# Side-chain chemistry in a minibinder against ferredoxin:thioredoxin reductase

A loop cysteine, flanked by a proline and an arginine, was the landmark of this site on the target, ferredoxin:thioredoxin reductase. Around it lay other loops and several helices bearing acidic side chains.

Target sequence: MDMETREGMKKYLKQVAEKNSWIIIRDQQTFDDLLDGLVDNKKSYGYQSCPCRLASGKRDLDRDLICPCDYAPPDIEEFDACYCNLFLSSSFYDRNLDFIVVPERRSVKIENAAIEYLDNEKNMK

The binder was a helical protein of 63 residues.

Starting sequence: QNLRAQLMDVLRRLREAARTNYSLHMKHKALQMKARKVKTDEEILALIEETKTFMYSQGINPN

Predicted complex (target, then binder):
């Protein structure tokens, strides 16, 4: 499956949802925006970094953000949705849940490491 | 100052301000997705200013 294409990425996301007993958001605009962001990131970095967070561009610093991100399972368990709202609990629509703001589970320390890397990259140029 | 780091900081402040307001959260996500696409210093500065202008319009202190 070619994850640098919309169809390939879509197939991958469906497989992830099936494996984890999650469902994918049905709002077409939201899904299309997230799908395009994942494809763009795959093309730019070689990995499908979370489109709702800024990638550093260094895989080691972005590992926790590679979709499905490290935060998706606990967020879906606690809030019925991941941070991007891409993946939802299997009963989300059956329970007629509203979308809420899922808080950022990623630590500030990890975010700061990405900022520090970008600062060092600029200074080397 | 690293402009991308400044952009990340202002977007982080908007995210915190939007903790209980879904409409603001959706605007933050839209701005975050724009941030992925900007590459030049000029584009990054423009997006920082766009984000700050929006925050001011909502009564949110971006600094």
């Amino acid at each position: 499956m070619d994850m640098e294409t919309r169809e390939g990425m879509k197939k991958y996301l469906k497989q992830v949802a099936e494996k984890n007993s999650w469902i994918i958001i049905r709002d077409q605009q939201t899904f299309d925006d997230l799908l395009d962001g994942l494809v763009d990131n795959k093309k730019s970095y070689g990995y499908q970094s979370c489109p709702c967070r800024l990638a550093s561009g260094k895989r080691d610093l972005d590992r926790d953000l590679i979709c499905p991100c490290d935060y998706a399972p606990p967020d879906i368990e606690e809030f019925d949705a991941c941070y991007c709202n891409l993946f939802l609990s299997s009963s989300f629509y059956d329970r007629n849940l509203d979308f809420i703001v899922v808080p950022e589970r990623r630590s500030v320390k990890i975010e700061n490491a990405a900022i520090e890397y970008l600062d060092n990259e600029k200074n080397m140029k | 100052q690293n402009l991308r780091a400044q952009l990340m900081d202002v977007l982080r402040r908007l995210r915190e301000a939007a903790r209980t307001n879904y409409s603001l959260h959706m605007k933050h996500k839209a701005l975050q997705m724009k941030a992925r696409k900007v590459k030049t210093d000029e584009e990054i500065l423009a997006l920082i200013e766009e984000t700050k202008t929006f925050m001011y319009s909502q009564g949110i202190n971006p600094n």

Binding was never measured; every structure and outcome here came from computational prediction. Each step mutated the best design so far, and mutated residues always belonged to the binder.

Step 1. Lys37 to Arg in helix 2 was paired with Asp41 to Asn in helix 3. Neither original residue had a lasting contact with the target. Under these mutations, predicted affinity held about steady. The replacements found no stable partners either, which probably explained the indifference, and the starting design was kept.

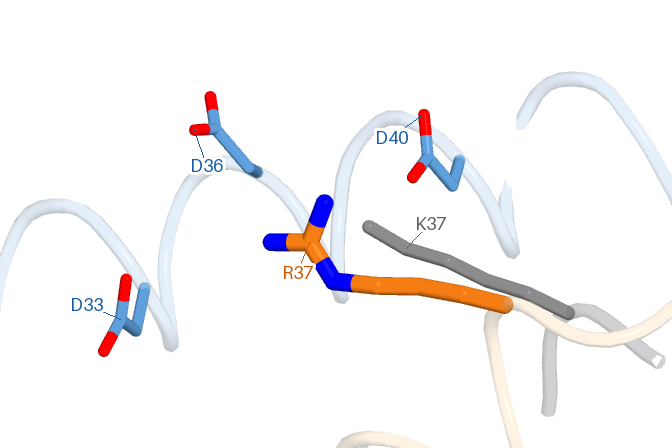
Lys37 to Arg near target Asp33, Asp36 and Asp40, with the old side chain in gray, the new one in orange and target residues in blue. In every panel, a dashed line is a polar contact in that particular model; the text counts only contacts that most of the models share.

Step 2. Arg15 to Ala came with Asp41 to Leu. From helix 1, Arg15 had rested against target Glu104 and formed salt bridges with it and Glu111. In this variant, interaction with the target was predicted to be disfavoured. The binder could not be placed reliably, and the pair was dropped. Removing a positive charge beside two carboxylates was a plausible cause, although the mutations were not tested separately.

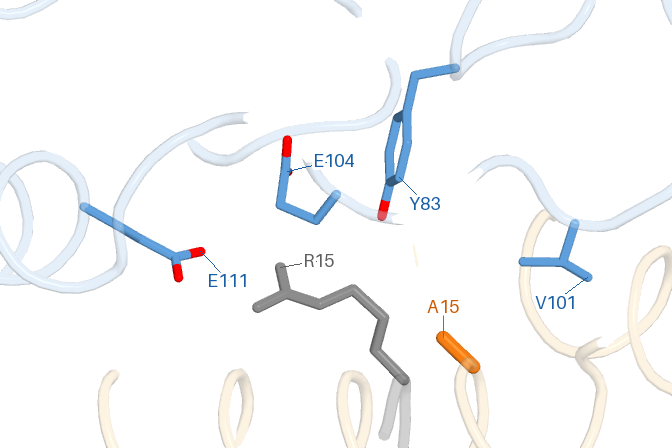
Arg15 to Ala, with target Tyr83, Val101, Glu104 and Glu111.

Step 3. Arg19 to Phe, in a loop, accompanied His25 to Trp in helix 2. Arg19 had grazed target Val101, while His25 lay against it. The mutant was expected to bind about as well as the best design so far. Phe19 met target Pro103, and Trp25 reached target Tyr83 as well as Val101. Binder Tyr22 and Lys29 also gained contacts, yet the added packing brought no clear advantage, and neither mutation was kept.

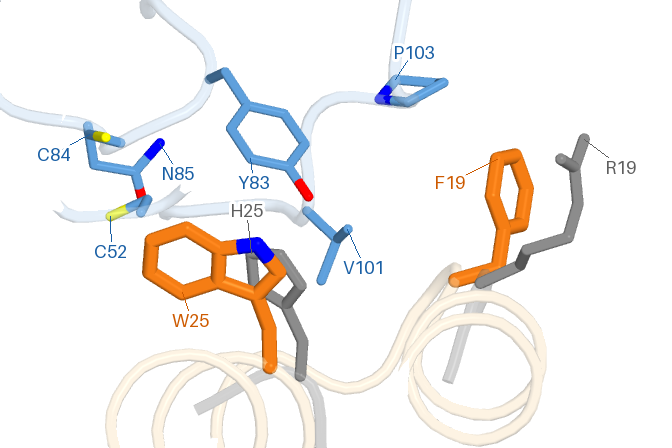
His25 to Trp and Arg19 to Phe, with target Tyr83, Asn85, Val101 and Pro103.

Step 4. Asn21 to Met altered a loop residue that had only brushed target Val101. For this mutation, the model expected binding to fall. No dependable arrangement of the complex emerged, so Asn21 stayed. Its faint contact did not explain the loss; perhaps asparagine, which often suits turns, helped shape the loop leading into helix 2.

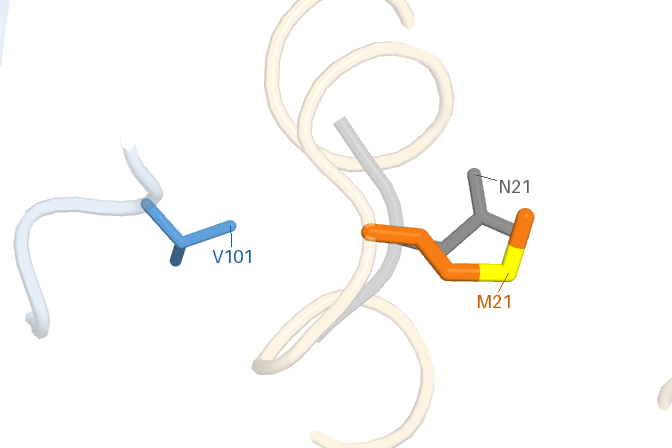
Asn21 to Met, beside target Val101.

Step 5. Arg15 to Lys was combined with Gln32 to Asp. Arg15 had bridged to target Glu104 and Glu111, and Gln32, in helix 2, had leaned on target Cys52 and Arg53. As far as predicted binding went, the pair was detrimental. It left the binder's position uncertain and was discarded. Lysine kept the charge but may have lacked arginine's reach, or the short, charged aspartate may have fitted poorly against the target loop.

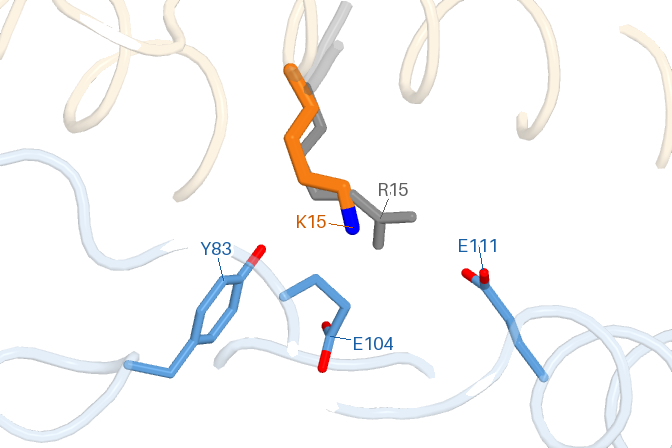
Arg15 to Lys, with target Tyr83, Glu104 and Glu111.

Step 6. Arg36 to Asn changed a helix 2 residue that had lain over target Gly37 and formed a salt bridge with target Asp40. Under this mutation, predicted affinity went up sharply. Asn36 hydrogen-bonded to the backbone of target Pro51, Arg53 and Ala55 and nestled against Leu54. Binder His25 also gained contact with target Tyr83, and binder Met33 with target Pro51. A short amide can both donate and accept hydrogen bonds, and matching the loop's backbone was apparently worth much more than the salt bridge. The mutation was carried forward.

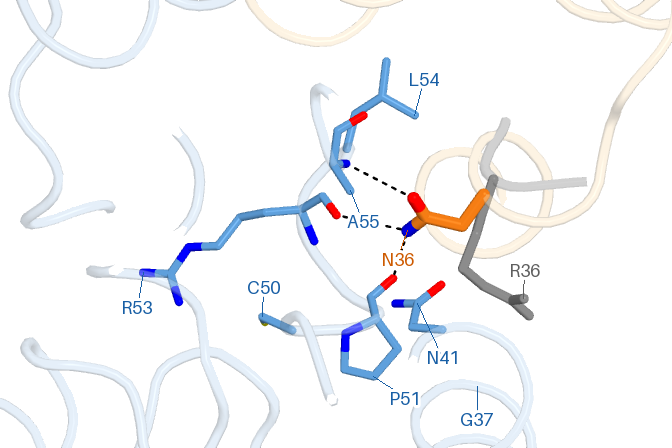
Arg36 to Asn, with target Gly37, Pro51, Arg53, Leu54 and Ala55.

Step 7. Arg15 to Asn was made alongside Asn21 to Leu. The arginine had still paired with the two target glutamates, and Asn21 had skimmed target Val101. In this variant, the modelled interaction was strongly disfavoured. No trustworthy placement was found, and both mutations were rejected. Lost charge pairing and a disturbed binder loop could each have contributed, consistent with steps 2 and 4.

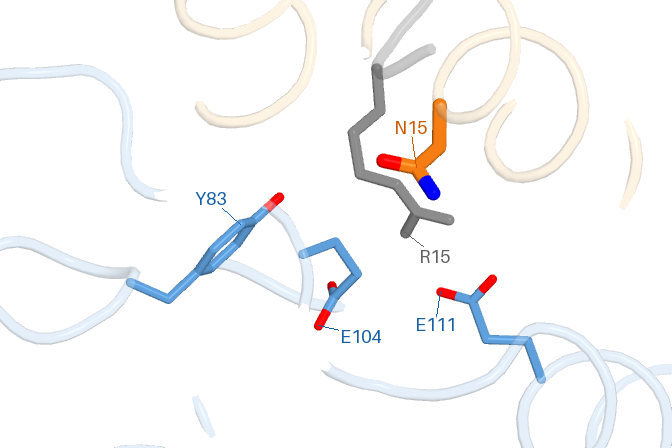
Arg15 to Asn, with target Tyr83, Glu104 and Glu111.

Step 8. Gln32 to Lys replaced a side chain that by then lay along target Cys52, Arg53 and Leu54. The mutant was predicted to bind much as the best design so far did. Lys32 kept the first two contacts and lost the third. Its long carbon stem probably stood in for that of glutamine, while its charge found no partner. Gln32 remained.

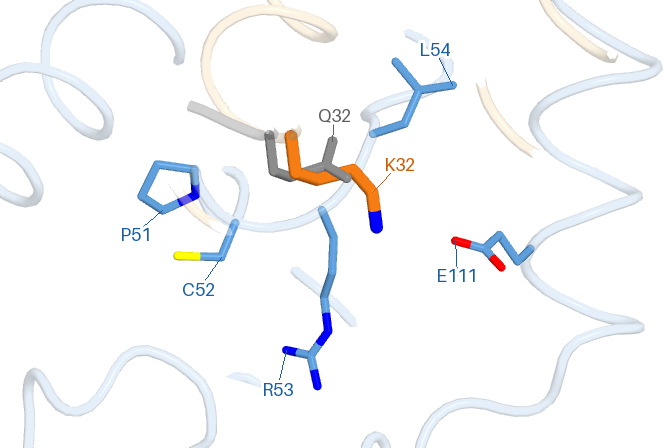
Gln32 to Lys, with target Cys52, Arg53, Leu54 and Glu111.

Step 9. Met33 to Phe was joined by Asp41 to Pro. Met33, in helix 2, had touched target Asp33, Leu34 and Pro51, and binder Asp41 had acquired a salt bridge to target Lys122. For this pair, the model expected binding to hold. Phe33 kept methionine's contacts and added target Cys52, Pro41 gave up the bridge, and binder Lys39 gained a hydrogen bond to target Ser44. The patch seemed to accept either hydrophobic side chain, though gains and losses might have cancelled. Neither mutation was retained.

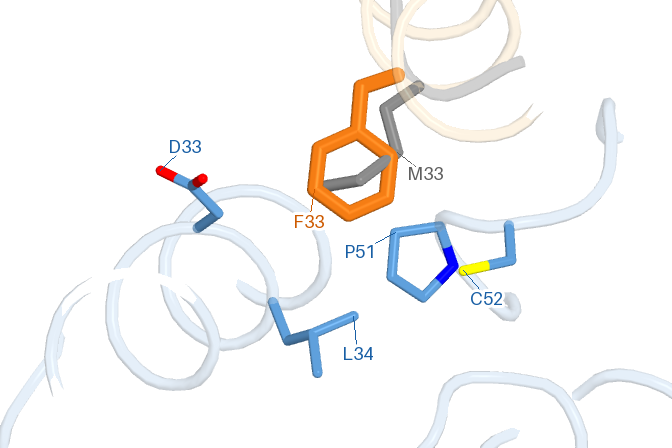
Met33 to Phe, with target Asp33, Leu34, Pro51 and Cys52.

Step 10. Arg4 to Lys came with Gln32 to Met. Arg4, in helix 1, had rested on target Leu118, and Gln32 on target Cys52, Arg53 and Leu54. For computed binding, the combination was beneficial. Lys4 moved to target Leu54, while Met32 kept all of glutamine's partners. Binder Arg12 also met target Glu111, and binder Asn36 hydrogen-bonded to target Tyr45. A flexible, nonpolar methionine plausibly suited the cysteine and leucine better than an amide had, but the credit belonged to the pair, and both were kept.

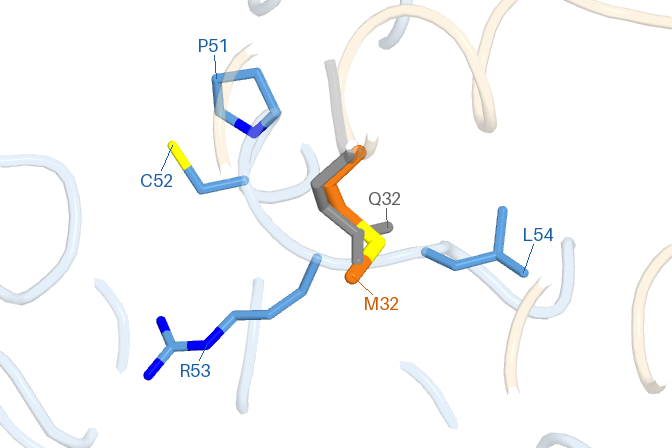
Gln32 to Met, with target Pro51, Cys52, Arg53 and Leu54.

Step 11. Ser23 to Thr in helix 2 was paired with Tyr56 to Arg in helix 3. Neither position had engaged the target consistently. Under these mutations, modelled affinity stayed roughly level. The new residues were no more involved, which likely accounted for the result, and they were left behind.

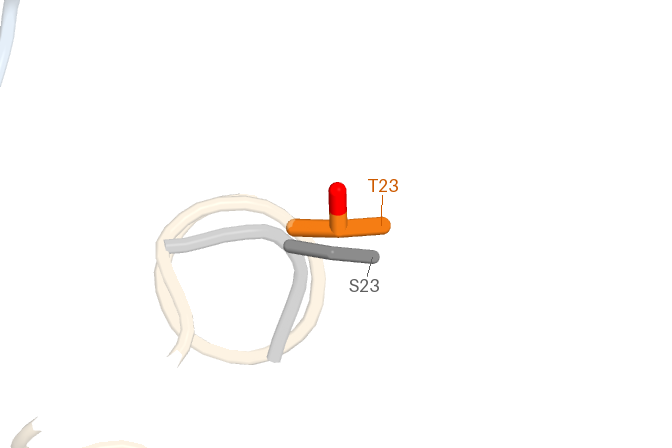
Ser23 to Thr, with no target residue near enough to be drawn.

Step 12. Ala5 to Tyr accompanied Tyr22 to Leu. Ala5, in helix 1, had just reached target Ile115 and Asp119. Tyr22, in helix 2, had covered target Phe99, Ile100 and Val101 and hydrogen-bonded to Asn85. In this variant, the predicted interaction was essentially unaffected. Tyr5 lay against target Ile115, Glu116 and Asp119, with a hydrogen bond to Glu116, and Leu22 preserved only the hydrophobic contacts. Binder Asn2 and Lys29 lost hydrogen bonds to target Asp119 and Cys84, respectively. These losses may have offset the gains, and the pair was not adopted.

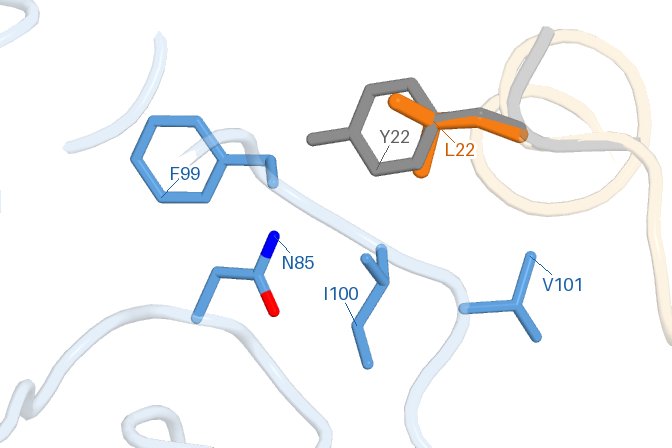
Tyr22 to Leu, with target Asn85, Phe99, Ile100 and Val101.

Step 13. Ala5 to Tyr was next combined with Met33 to Lys. Ala5 had made only glancing contacts, whereas Met33 had sat on target Leu34 and Pro51. The mutant was expected to bind less avidly than the best design so far. Tyr5 again met target Ile115 and Glu116, and binder Asn2 again lost its bond to target Asp119. Lys33 left target Leu34 for Gly37, making hydrogen bonds to the target backbone at Asp33 and Pro51. Since Tyr5 had been tolerated in step 12, a charge on this hydrophobic patch was the likelier cause. Both mutations were dropped.

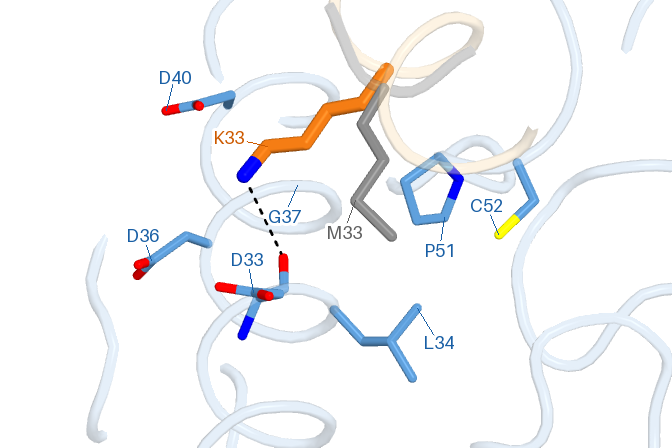
Met33 to Lys, with target Asp33, Leu34, Gly37 and Pro51.

Step 14. Asn36 to Gly came with Lys37 to Ala. Asn36 had touched target Leu54 and hydrogen-bonded to Tyr45 and the backbone of Arg53 and Ala55, while Lys37 had by then formed a salt bridge with target Asp40. For this pair, the model expected binding to fall. Gly36 scarcely reached target Tyr45 and Leu54, and Ala37 had no lasting partner. Stripping away the polar contacts probably caused the decline, and glycine may also have loosened the helix. Neither was kept.

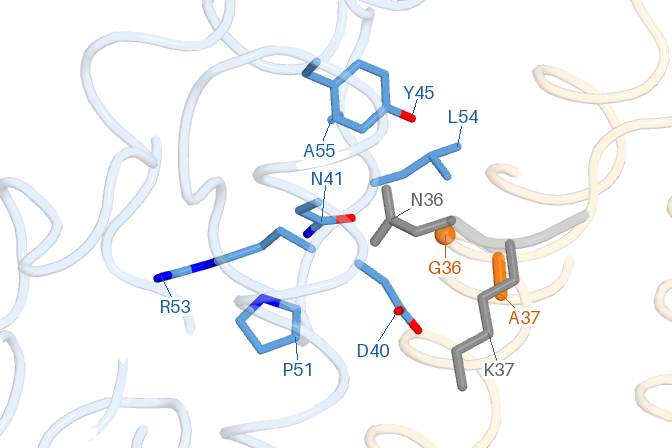
Asn36 to Gly and Lys37 to Ala, with target Asp40, Tyr45, Arg53, Leu54 and Ala55.

Step 15. Asn2 to Ser was paired with Lys29 to Leu. Asn2, in the opening loop, had made hydrogen bonds with target Leu118 and Asp119. Lys29, in helix 2, had lain against target Cys52 and Cys84, bonding to the Cys84 backbone and to Asn85. As far as predicted binding went, the pair was beneficial. Ser2 hydrogen-bonded to target Asp119, and Leu29 settled against target Cys52 and Tyr83, although binder Asn36 lost its bond to target Tyr45. Leucine may have matched the sulfur and aromatic ring better than lysine had, but its share was not isolated. Both were carried forward.

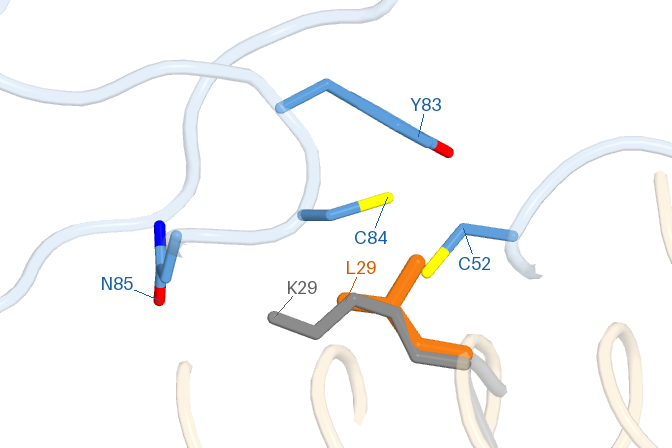
Lys29 to Leu, with target Cys52, Tyr83, Cys84 and Asn85.

Step 16. Asn36 to Trp was made with Lys37 to Tyr. Asn36 had bonded to the backbone of target Pro51, Arg53 and Ala55, and Lys37 had paired with target Asp40. In this variant, interaction was predicted to be heavily disfavoured. Trp36 lay against target Asn41 without the backbone bonds, and Tyr37 traded the salt bridge for a hydrogen bond. Binder Ser2, Met32 and Met33 also lost packing, suggesting that the bulky rings had pried the surfaces apart. The pair was rejected.

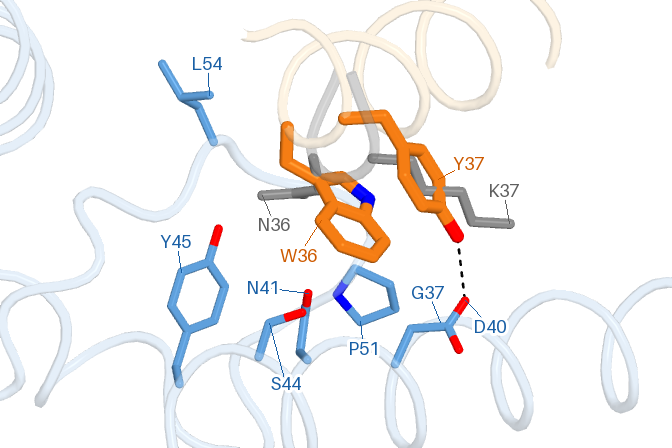
Asn36 to Trp and Lys37 to Tyr, with target Asp40, Asn41, Tyr45, Pro51 and Leu54.

Step 17. Tyr22 to Thr accompanied Ala35 to Val, both in helix 2. Tyr22 had contacted target Phe99 and Ile100 and bonded to Asn85, while Ala35 had grazed target Leu54. The mutant was expected to bind more avidly than the best design so far. Thr22 retained only target Phe99, and Val35 pressed against target Leu54. Binder Asn36 gained packing with target Ala55, while binder Ser2 and Arg12 lost some, and Arg15 lost its salt bridge to target Glu104. Valine may have filled a gap and the smaller threonine may have let the helix reseat, but their effects could not be separated. Both were kept.

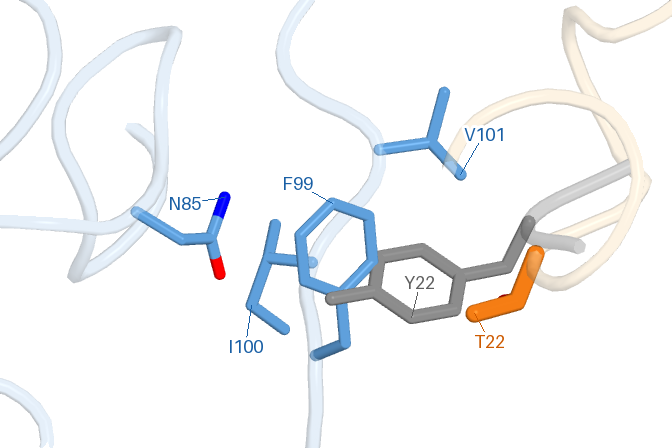
Tyr22 to Thr, with target Asn85, Phe99, Ile100 and Val101.

The design from step 17 was the best overall. It carried Asn2 to Ser, Arg4 to Lys, Tyr22 to Thr, Lys29 to Leu, Gln32 to Met, Ala35 to Val and Arg36 to Asn. Its interface was modelled with confidence, and its predicted binding was far better than that of the start.

Final sequence: QSLKAQLMDVLRRLREAARTNTSLHMKHLALMMKVNKVKTDEEILALIEETKTFMYSQGINPN

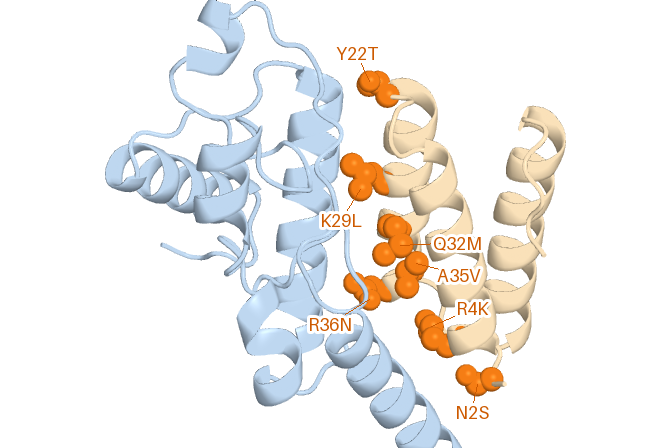
The whole final complex, with the target in pale blue, the binder in pale orange and side chains that differ from the start as orange spheres.

Above all, the predictions favoured a close fit between binder helix 2 and the target loop from Pro51 to Ala55. Asparagine at binder position 36, bonding to that loop's backbone, gave the only large gain. Around it they favoured nonpolar side chains: leucine at 29, methionine at 32, methionine or phenylalanine at 33 and valine at 35, although these preferences all came from paired mutations. Binder Thr22, His25 and Met26 covered target Phe99, and larger rings at 19 and 25 added no clear benefit.

At the edges, the favoured design met target acids with polar or basic residues: binder Ser2 at target Asp119, Arg12 at Glu111, Arg15 at Glu104 and Lys37 at Asp40. The predictions argued for keeping binder Arg15 and Asn21, since every variant replacing either fared worse. With the same caution about pairs, they argued against aspartate at 32, lysine at 33, and either truncating positions 36 and 37 or crowding them with aromatic rings.